User: One residue on this target stands out to me: an aspartate on a strand, with a tyrosine just before it and a valine just after. The target is a DUF2442 domain-containing protein from Verrucomicrobiota, perhaps only one domain of it, and the binder is a nanobody. Here are the two chains.

Target: MRSHLKALRHNGDFRIVFSYADGLVAELDFGQYVGMEQGPVVEALQDEQFFDQAFVDHGALTWPSGYDVCPDVLRFWCEQGRVCSHEETDAYFLHALPRAEPAGK
Starting nanobody: QVQLQESGGGLVQAGGSLRLSCAASGTSYTINIMGWYRQAPGKERELVAGITSAGLTKYADSVKSRFTISRDNAKNTVYLQMNSLKPEDTAVYYCAALVLFRSSGFYWGQGTQVTVSS

Modelled complex:
Amino acid sequence: MRSHLKALRHNGDFRIVFSYADGLVAELDFGQYVGMEQGPVVEALQDEQFFDQAFVDHGALTWPSGYDVCPDVLRFWCEQGRVCSHEETDAYFLHALPRAEPAGK
Amino acid sequence: QVQLQESGGGLVQAGGSLRLSCAASGTSYTINIMGWYRQAPGKERELVAGITSAGLTKYADSVKSRFTISRDNAKNTVYLQMNSLKPEDTAVYYCAALVLFRSSGFYWGQGTQVTVSS
């Protein structure tokens, strides 16, 4: 699965290096992202010690609080080389909606 | 876990109109993308329309100009206004939600039947 995150490595200062099986490697800066998100679950991410507890769970970037980022979203950001805005991300995925789905999904 | 509930389906004569609604529950956050798919007997489930929380829309060519998608972000509710209905619009219509953060996933409703008689 192209969007299945293989590994991550924390680089400090809210930066993470992500690695994928197909050879994609990207460092993303979450510094602005964590400051712009609201709510108790995401506000915990503003603490660098807690932020550095992120791990890969079933191919997804995940924190111990249960906060996660959709694997396809993270892959898109890694391909762009930056954490994209909510508007950019939502527009990308609107246009990427599958035209057809197999029955029973 | 996000749960979706459709309503508004039914039987209508060709040329008529229906309005579908779908309410999301199980989250207090505005859902990134909501939309409608449909599945006619013997066919794959196909995209009808999608909408972002900012109101950007996408439509299948077959329904463009006849159908209008809209949403109420405060209620996490998406609507599909279907005008000038044709027998080929007969299908089960499924609400869809694409959640990108905090319990990310692609979520489906149970479906509501729309039947357009000639």
């Amino acid at each position: 699965m192209r969007s299945h995150l293989k590994a991550l490595r924390h680089n400090g200062d809210f930066r993470i290096v992500f690695s994928y099986a197909d050879g994609l490697v990207a460092e993303l800066d979450f510094g602005q992202y964590v400051g712009m998100e609201q709510g108790p679950v995401v506000e915990a991410l503003q603490d660098e010690q807690f932020f550095d507890q992120a791990f890969v769970d079933h191919g997804a970037l995940t924190w111990p609080s249960g906060y996660d980022v959709c694997p396809d979203v993270l892959r898109f950001w890694c391909e762009q080389g930056r954490v994209c805005s909510h508007e950019e991300t939502d527009a990308y995925f609107l246009h990427a909606l599958p035209r057809a789905e197999p029955a029973g999904k | 876990q996000v749960q979706l509930q459709e309503s508004g389906g039914g039987l209508v004569q060709a040329g008529g109109s229906l309005r579908l609604s779908c309410a999301a529950s199980g989250t207090s956050y505005t859902i990134n993308i909501m939309g409608w798919y449909r599945q006619a007997p013997g066919k794959e489930r196909e995209l009808v329309a999608g909408i972002t929380s900012a109101g950007l829309t996408k439509y299948a060519d077959s329904v463009k100009s006849r159908f209008t998608i809209s949403r109420d972000n405060a209620k996490n509710t998406v609507y599909l206004q279907m005008n000038s209905l044709k027998p080929e619009d007969t299908a089960v219509y499924y609400c869809a939600a694409l959640v990108l953060f905090r319990s990310s996933g692609f979520y489906w409703g149970q479906g509501t039947q729309v039947t357009v008689s000639s």

How does the nanobody meet that aspartate?

Expert: Counting straight along each chain, it is the target's D68. In the nanobody's CDR3, R102, S103 and S104 all bond to it through their backbones, and S104 adds a side-chain hydrogen bond. Nearby, L100 and F101 cover a greasy patch that includes the target's V73, while CDR1 and CDR2 lie over the helix carrying D90, F93 and L94. All of this is computed, not measured: a model predicts each complex and scores its interface, so real binding remains unknown. A mutation is carried forward only if it is predicted to improve on the current lead, which at first is the starting nanobody.

User: Take L to I at position 100, in CDR3. L100 packs on the target's V73 and F93 and shares a backbone-to-backbone hydrogen bond with C70. What does the swap do?

Expert: It is expected to hurt, so the lead stays as it is. I100 keeps the C70 bond and the V73 contact but loses F93. Isoleucine is just as greasy but branches closer to the backbone, so shape is the likelier problem.

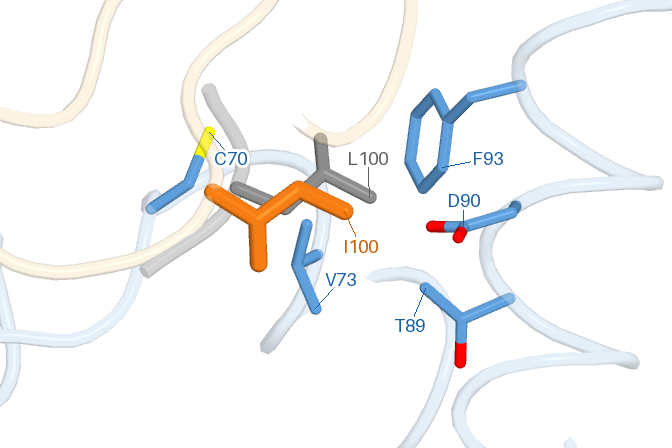
L to I at position 100, with the old side chain in gray, the new one in orange and the target's C70, V73, T89, D90 and F93 in blue. In every panel, a dashed line is a polar contact in that particular model; a bond that most other predictions lack is treated as absent in the text.

User: Next is I to A at position 33, in CDR1. I33 packs on the target's D90, F93, L94 and L97. What happens when it shrinks?

Expert: This mutation is expected to hurt badly. The model no longer settles on a placement it trusts, so there are no new contacts to read. Alanine is probably too small to fill the space among those four residues.

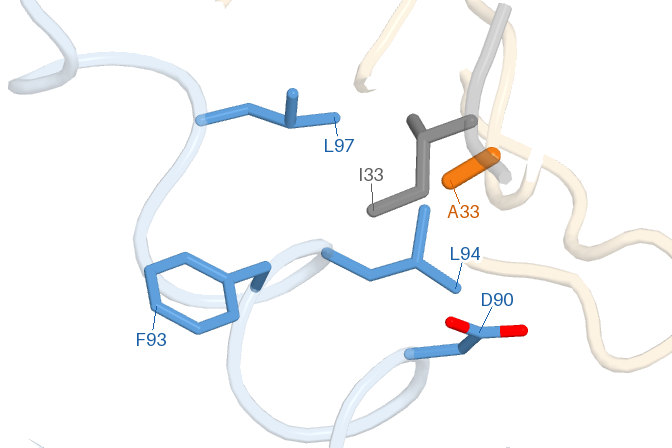
I to A at position 33, with the target's D90, F93, L94 and L97.

User: Then R to G at position 102, in CDR3. R102 packs on the target's Y67, and its backbone bonds to the backbone of D68. What does glycine do there?

Expert: It is expected to help, and G102 joins the current lead. The backbone pairing with D68 remains and a second backbone bond to D68 appears. F101 now reaches Y67, though W108 loses K105. With no side chain, glycine may let the loop sit closer to the strand.

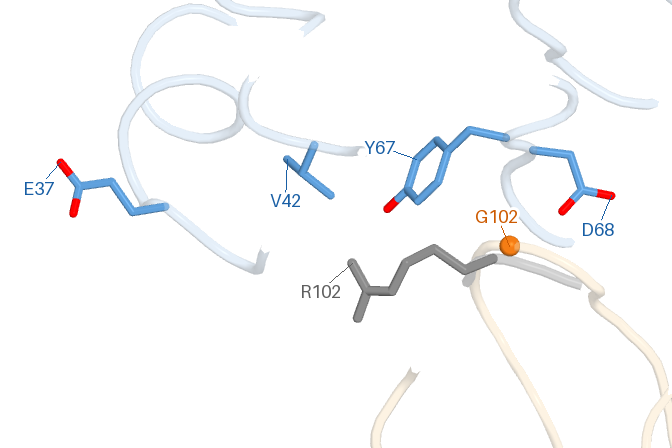
R to G at position 102, with the target's E37, V42, Y67 and D68.

User: With G102 in place, position 33 goes from I to Y. I33 still packs on D90, F93, L94 and L97. Does a large aromatic suit that spot?

Expert: Not by this prediction: the change is expected to hurt badly. Y33 touches only L94 and L97, and nearby L47 and K58 lose their hydrogen bonds to the target's R99 and H95. Tyrosine is probably too bulky here, just as alanine seemed too small.

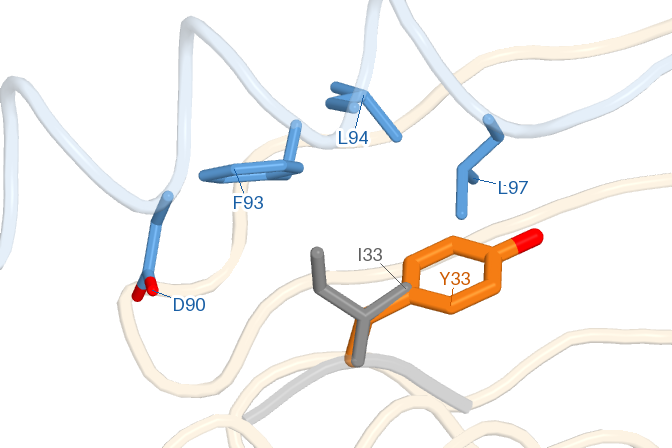
I to Y at position 33, with the target's D90, F93, L94 and L97.

User: Now L to Y at position 100, where L100 holds C70 by its backbone and packs on V73 and F93. How does the longer, polar-tipped side chain fare?

Expert: Little change is expected, and the lead keeps L100. Y100 retains C70 and V73, adds packing on H86, T89 and D90, and hydrogen-bonds to D90. But N32 loses its own bond to D90, and I33 loses packing on D90 and L97. The gains and losses may simply cancel.

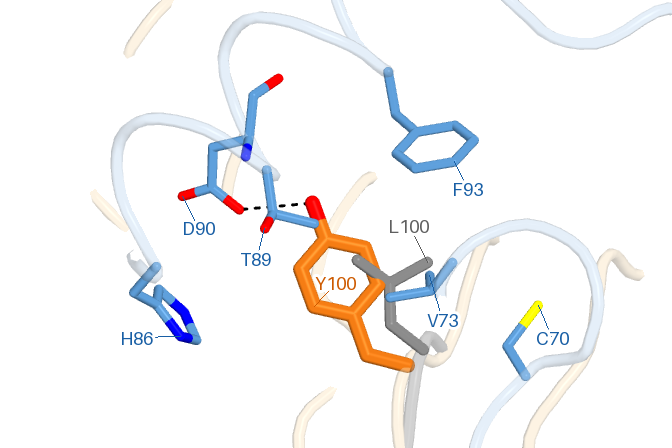
L to Y at position 100, with the target's C70, V73, H86, T89, D90 and F93.

User: The next round is G to P at position 50, in CDR2. G50 sits close to the target's L94 and L97 without making much contact. What does proline bring?

Expert: The mutation is expected to hurt badly, even though P50 does pack on both leucines. In exchange, K58 loses its packing on L94 and its bond to H95, and I33 loses L97. Proline is bulkier and more rigid than glycine, which probably disturbs these neighbors.

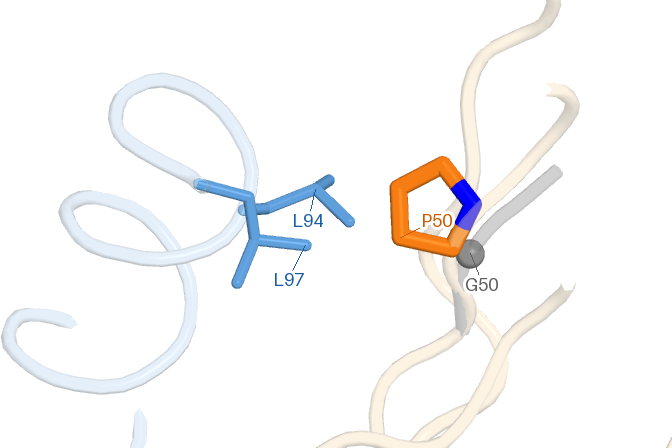
G to P at position 50, with the target's L94 and L97.

User: What about Y to F at position 29, in CDR1? Y29 packs on the target's V41, and the swap removes only a hydroxyl.

Expert: The prediction barely moves, so Y29 stays. F29 packs on V41 and also V42. The hydroxyl had no hydrogen bond to the target, which fits with its loss costing little.

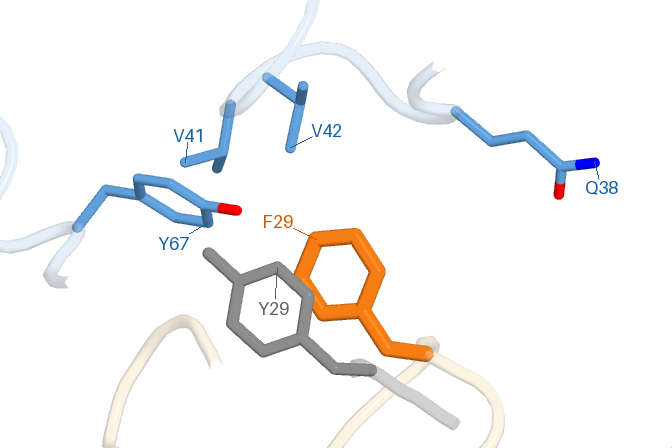
Y to F at position 29, with the target's Q38, V41, V42 and Y67.

User: Back to D68, then. Position 104 goes from S to R. S104 bonds to D68 through both backbone and side chain, and packs on C70. Does a positive charge suit that aspartate?

Expert: A salt bridge to D68 does form, yet the mutation is expected to hurt badly. S104's hydrogen bonds to D68 are gone, as are L100's backbone bond with C70 and F101's contact with V69. Arginine's length may push the loop out of place, at a cost the charge pairing doesn't repay.

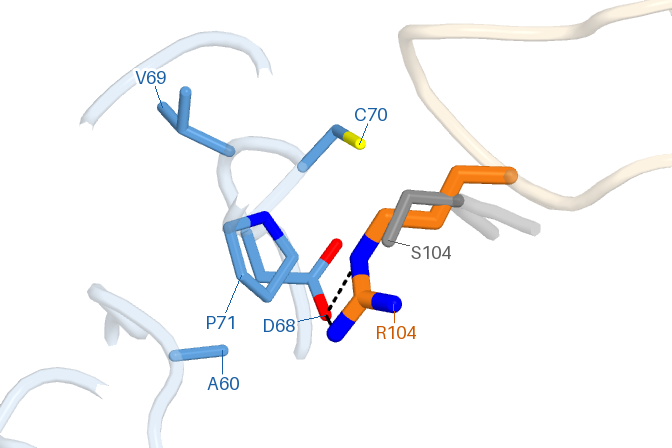
S to R at position 104, with the target's A60, D68, V69, C70 and P71.

User: The same position, now S to H. S104 again starts with its two bonds to D68 and its contact with C70. What changes?

Expert: This one is expected to help, so H104 joins G102 in the current lead. Both kinds of bond to D68 survive, and the side chain now packs on D68, C70 and P71. G102 does give up one of its two backbone bonds to D68. Histidine is polar enough for the aspartate and offers a flat ring for packing, which probably accounts for the gain.

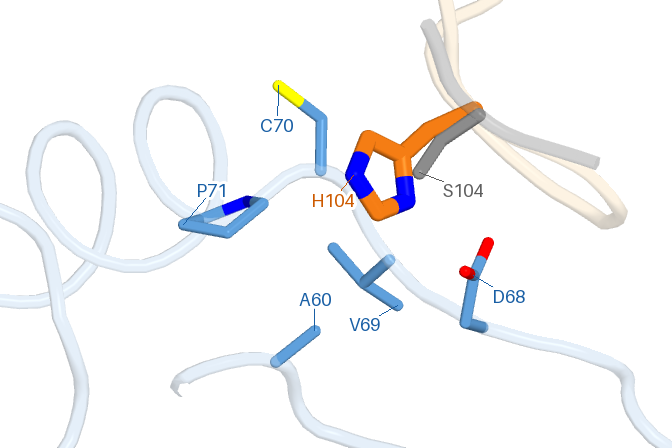
S to H at position 104, with the target's A60, D68, V69, C70 and P71.

User: Position 33 returns, this time I to E. I33 packs on D90, F93, L94 and L97. Can an acid work there?

Expert: It is expected to hurt badly. E33 hydrogen-bonds to the backbone of L97 and packs on that residue, but loses D90, F93 and L94. A negative charge is a poor match for greasy side chains with an aspartate beside them.

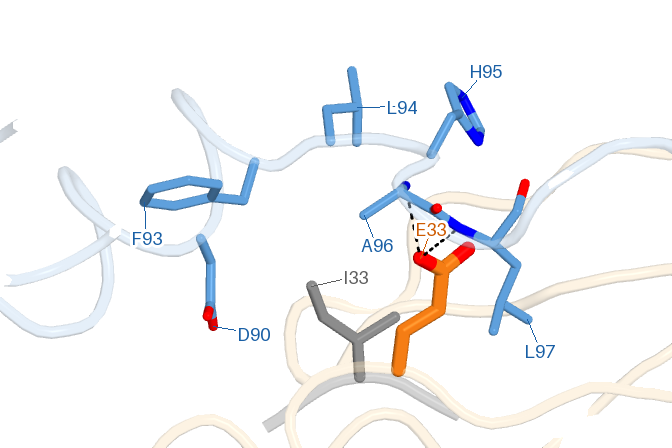
I to E at position 33, with the target's D90, F93, L94, H95, A96 and L97.

User: L to I at position 100 also comes up again, now alongside G102 and H104. L100 has the same contacts as before: C70, V73 and F93. Does the new background matter?

Expert: The verdict is harsher this time, with the swap expected to hurt badly. Once more I100 keeps C70 and V73 and loses F93. N32 also loses its packing on D90, while R45 gains a salt bridge with E101. The same shape mismatch is the likely cause, though the contacts don't show why the drop is larger.

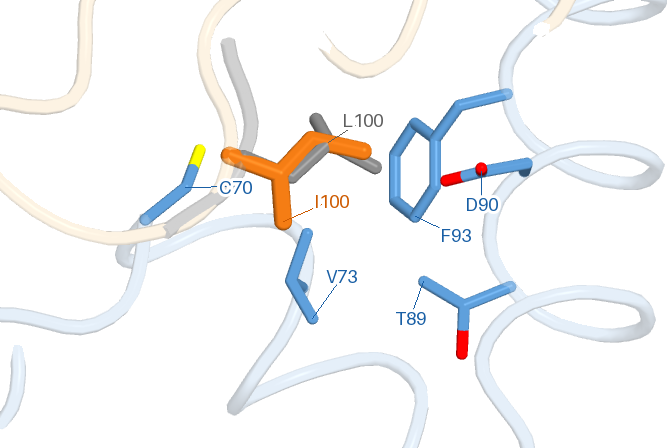
L to I at position 100 in the newer lead, with the target's C70, V73, T89, D90 and F93.

User: And I to Y at position 33, repeated in this same lead? I33 touches D90, F93, L94 and L97.

Expert: Again it is expected to hurt badly. Y33 keeps only L94 and L97, N32 loses its packing on D90, and R45 loses its backbone bond with E101. Excess bulk remains the plainest explanation.

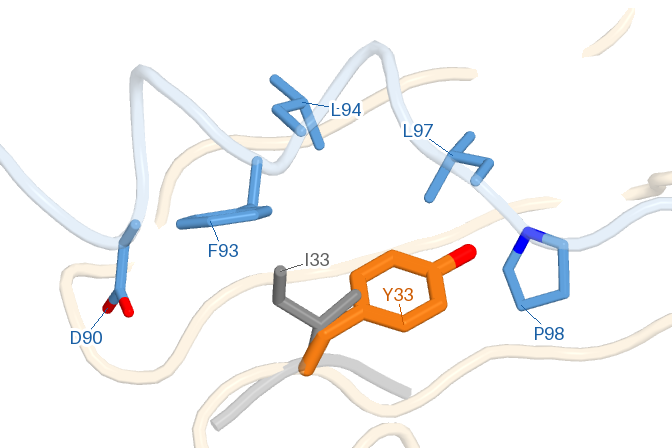
I to Y at position 33 in the newer lead, with the target's D90, F93, L94, L97 and P98.

User: Position 102 now goes from G to L. G102's one contact is its backbone pairing with D68. What would a greasy side chain add?

Expert: It adds packing on Y67, but loses the backbone pairing with D68, and overall it is expected to hurt. The leucine side chain probably keeps the loop from lying as close to the strand as glycine does.

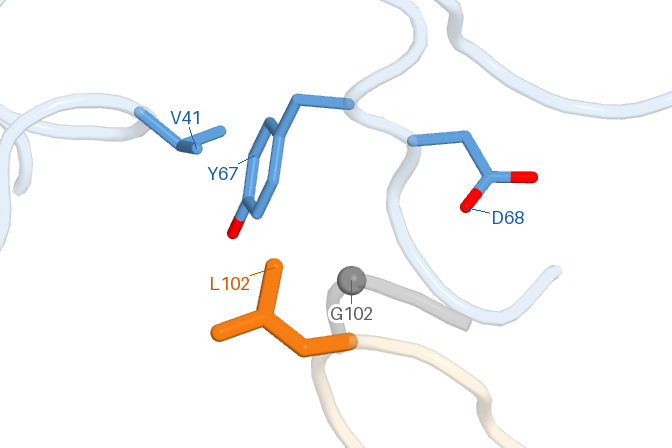
G to L at position 102, with the target's V41, Y67 and D68.

User: Here is G to L at position 50. G50 lies near L94 and L97 but hardly engages them. Could leucine fill in?

Expert: L50 does pack on both, but the mutation is still expected to hurt. Y37 loses its bond to the backbone of P98, and R45 loses its backbone bond with E101. As with proline, added bulk at this position seems to unsettle the residues around it.

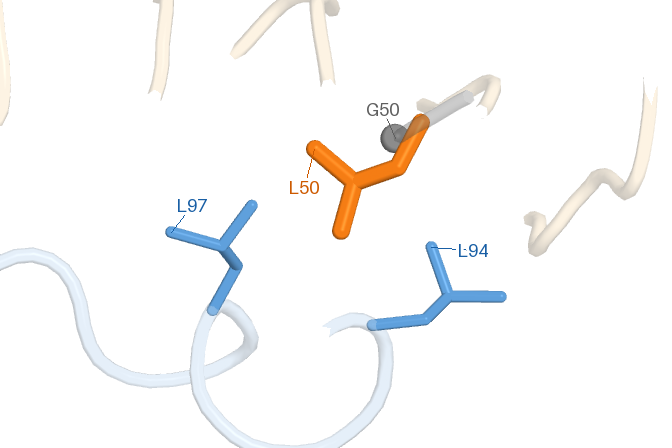
G to L at position 50, with the target's L94 and L97.

User: T to W at position 52 also enlarges CDR2. T52 packs on D90 and L94. What follows?

Expert: W52 gathers far more contact: packing on D90, F93, L94 and L97, plus hydrogen bonds to the backbones of D90 and F93. Even so, it is expected to hurt badly. I33 loses D90 and F93, and N32 loses its packing on D90, so the large ring is probably crowding out CDR1.

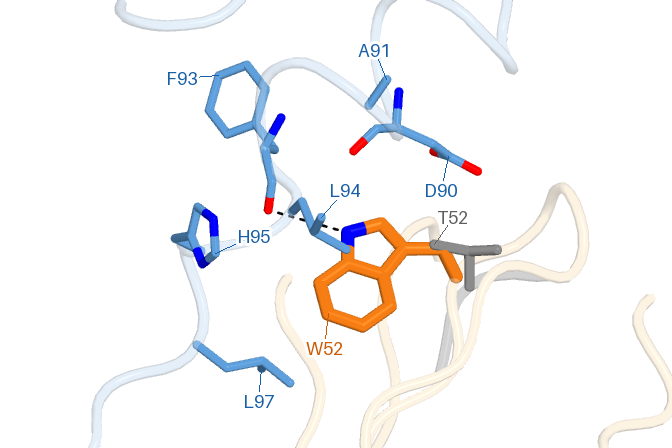
T to W at position 52, with the target's D90, A91, F93, L94, H95 and L97.

User: Position 102 once more, G to S. That is a small step up from a residue that only pairs its backbone with D68. Is it tolerated?

Expert: It is expected to hurt. S102 keeps the pairing and even gains a second backbone bond to D68, while H104 loses its own backbone bond there. That is roughly an even trade, so the contacts don't really explain the result.

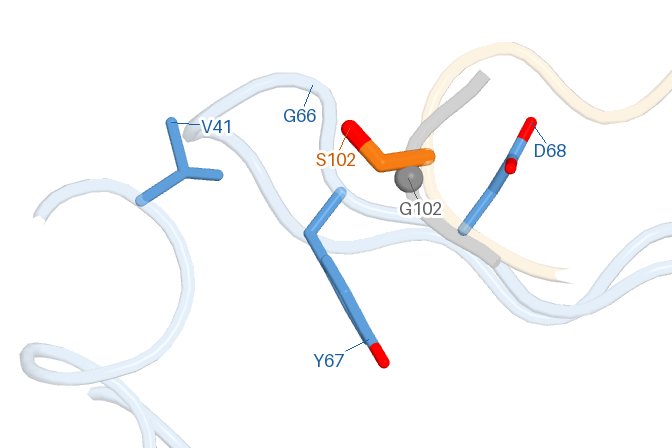
G to S at position 102, with the target's V41, G66, Y67 and D68.

User: Then Y to G at position 29, which removes the side chain altogether. In this lead Y29 packs on V42 and Y67. What is lost?

Expert: Those contacts go, and G29 has no steady contact with the target, yet almost no change is expected. Y29 stays in the lead, but its packing probably contributes little.

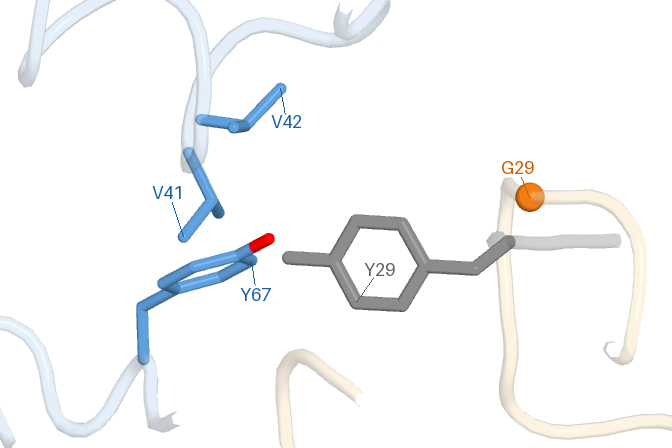
Y to G at position 29, with the target's V41, V42 and Y67.

User: Now L to W at position 98, at the start of CDR3. L98 only grazes the target's F93 and L97. What does tryptophan do?

Expert: It is expected to help, and W98 enters the lead. The new side chain packs firmly on F93 and L97, and F106 picks up P102. I33 loses D90, and R45 loses its backbone bond with E101. A broad aromatic surface over two greasy residues is the likely benefit.

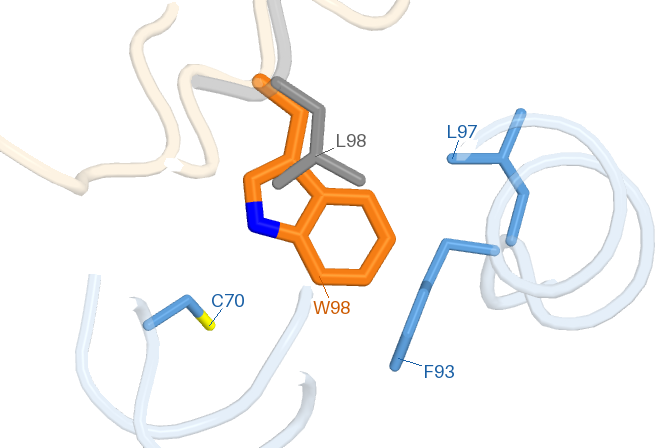
L to W at position 98, with the target's C70, F93 and L97.

User: So which design comes out on top?

Expert: The last lead, which carries G102, H104 and W98 and is predicted to be far better than the starting nanobody.

Best design: QVQLQESGGGLVQAGGSLRLSCAASGTSYTINIMGWYRQAPGKERELVAGITSAGLTKYADSVKSRFTISRDNAKNTVYLQMNSLKPEDTAVYYCAAWVLFGSHGFYWGQGTQVTVSS

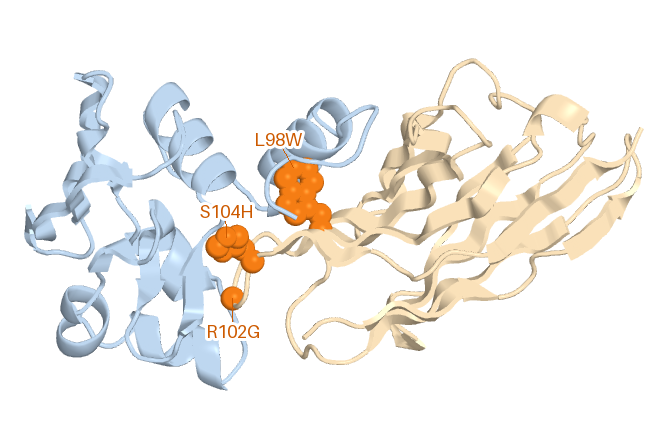
The whole complex, with the target in pale blue, the nanobody in pale orange, and the side chains that differ from the start as orange spheres.

User: What does this target want from a binder, then?

Expert: The predictions favor a close-fitting CDR3 along the strand at D68. Position 102 does best as glycine, since arginine, leucine and serine all score lower. Position 104 favors a polar side chain that bonds to D68 and also packs, as histidine does; arginine's charge alone is not enough.

Around F93, L94 and L97, the call is for greasy side chains of the right size. Position 33 favors isoleucine over alanine, tyrosine or glutamate. Position 98 gains from tryptophan, in the one swap tried there. Position 100 favors leucine over isoleucine, with tyrosine about equal in the one lead where it was tried.

In CDR2, avoid bulk: proline and leucine at position 50 and tryptophan at position 52 all add contacts of their own and still lose ground. Position 29 appears free to vary. F101, L56 and K58 also touch the target in the best design, but no mutation tests them, so their importance is still a guess. The broader lesson is to judge a new contact by what its neighbors give up for it.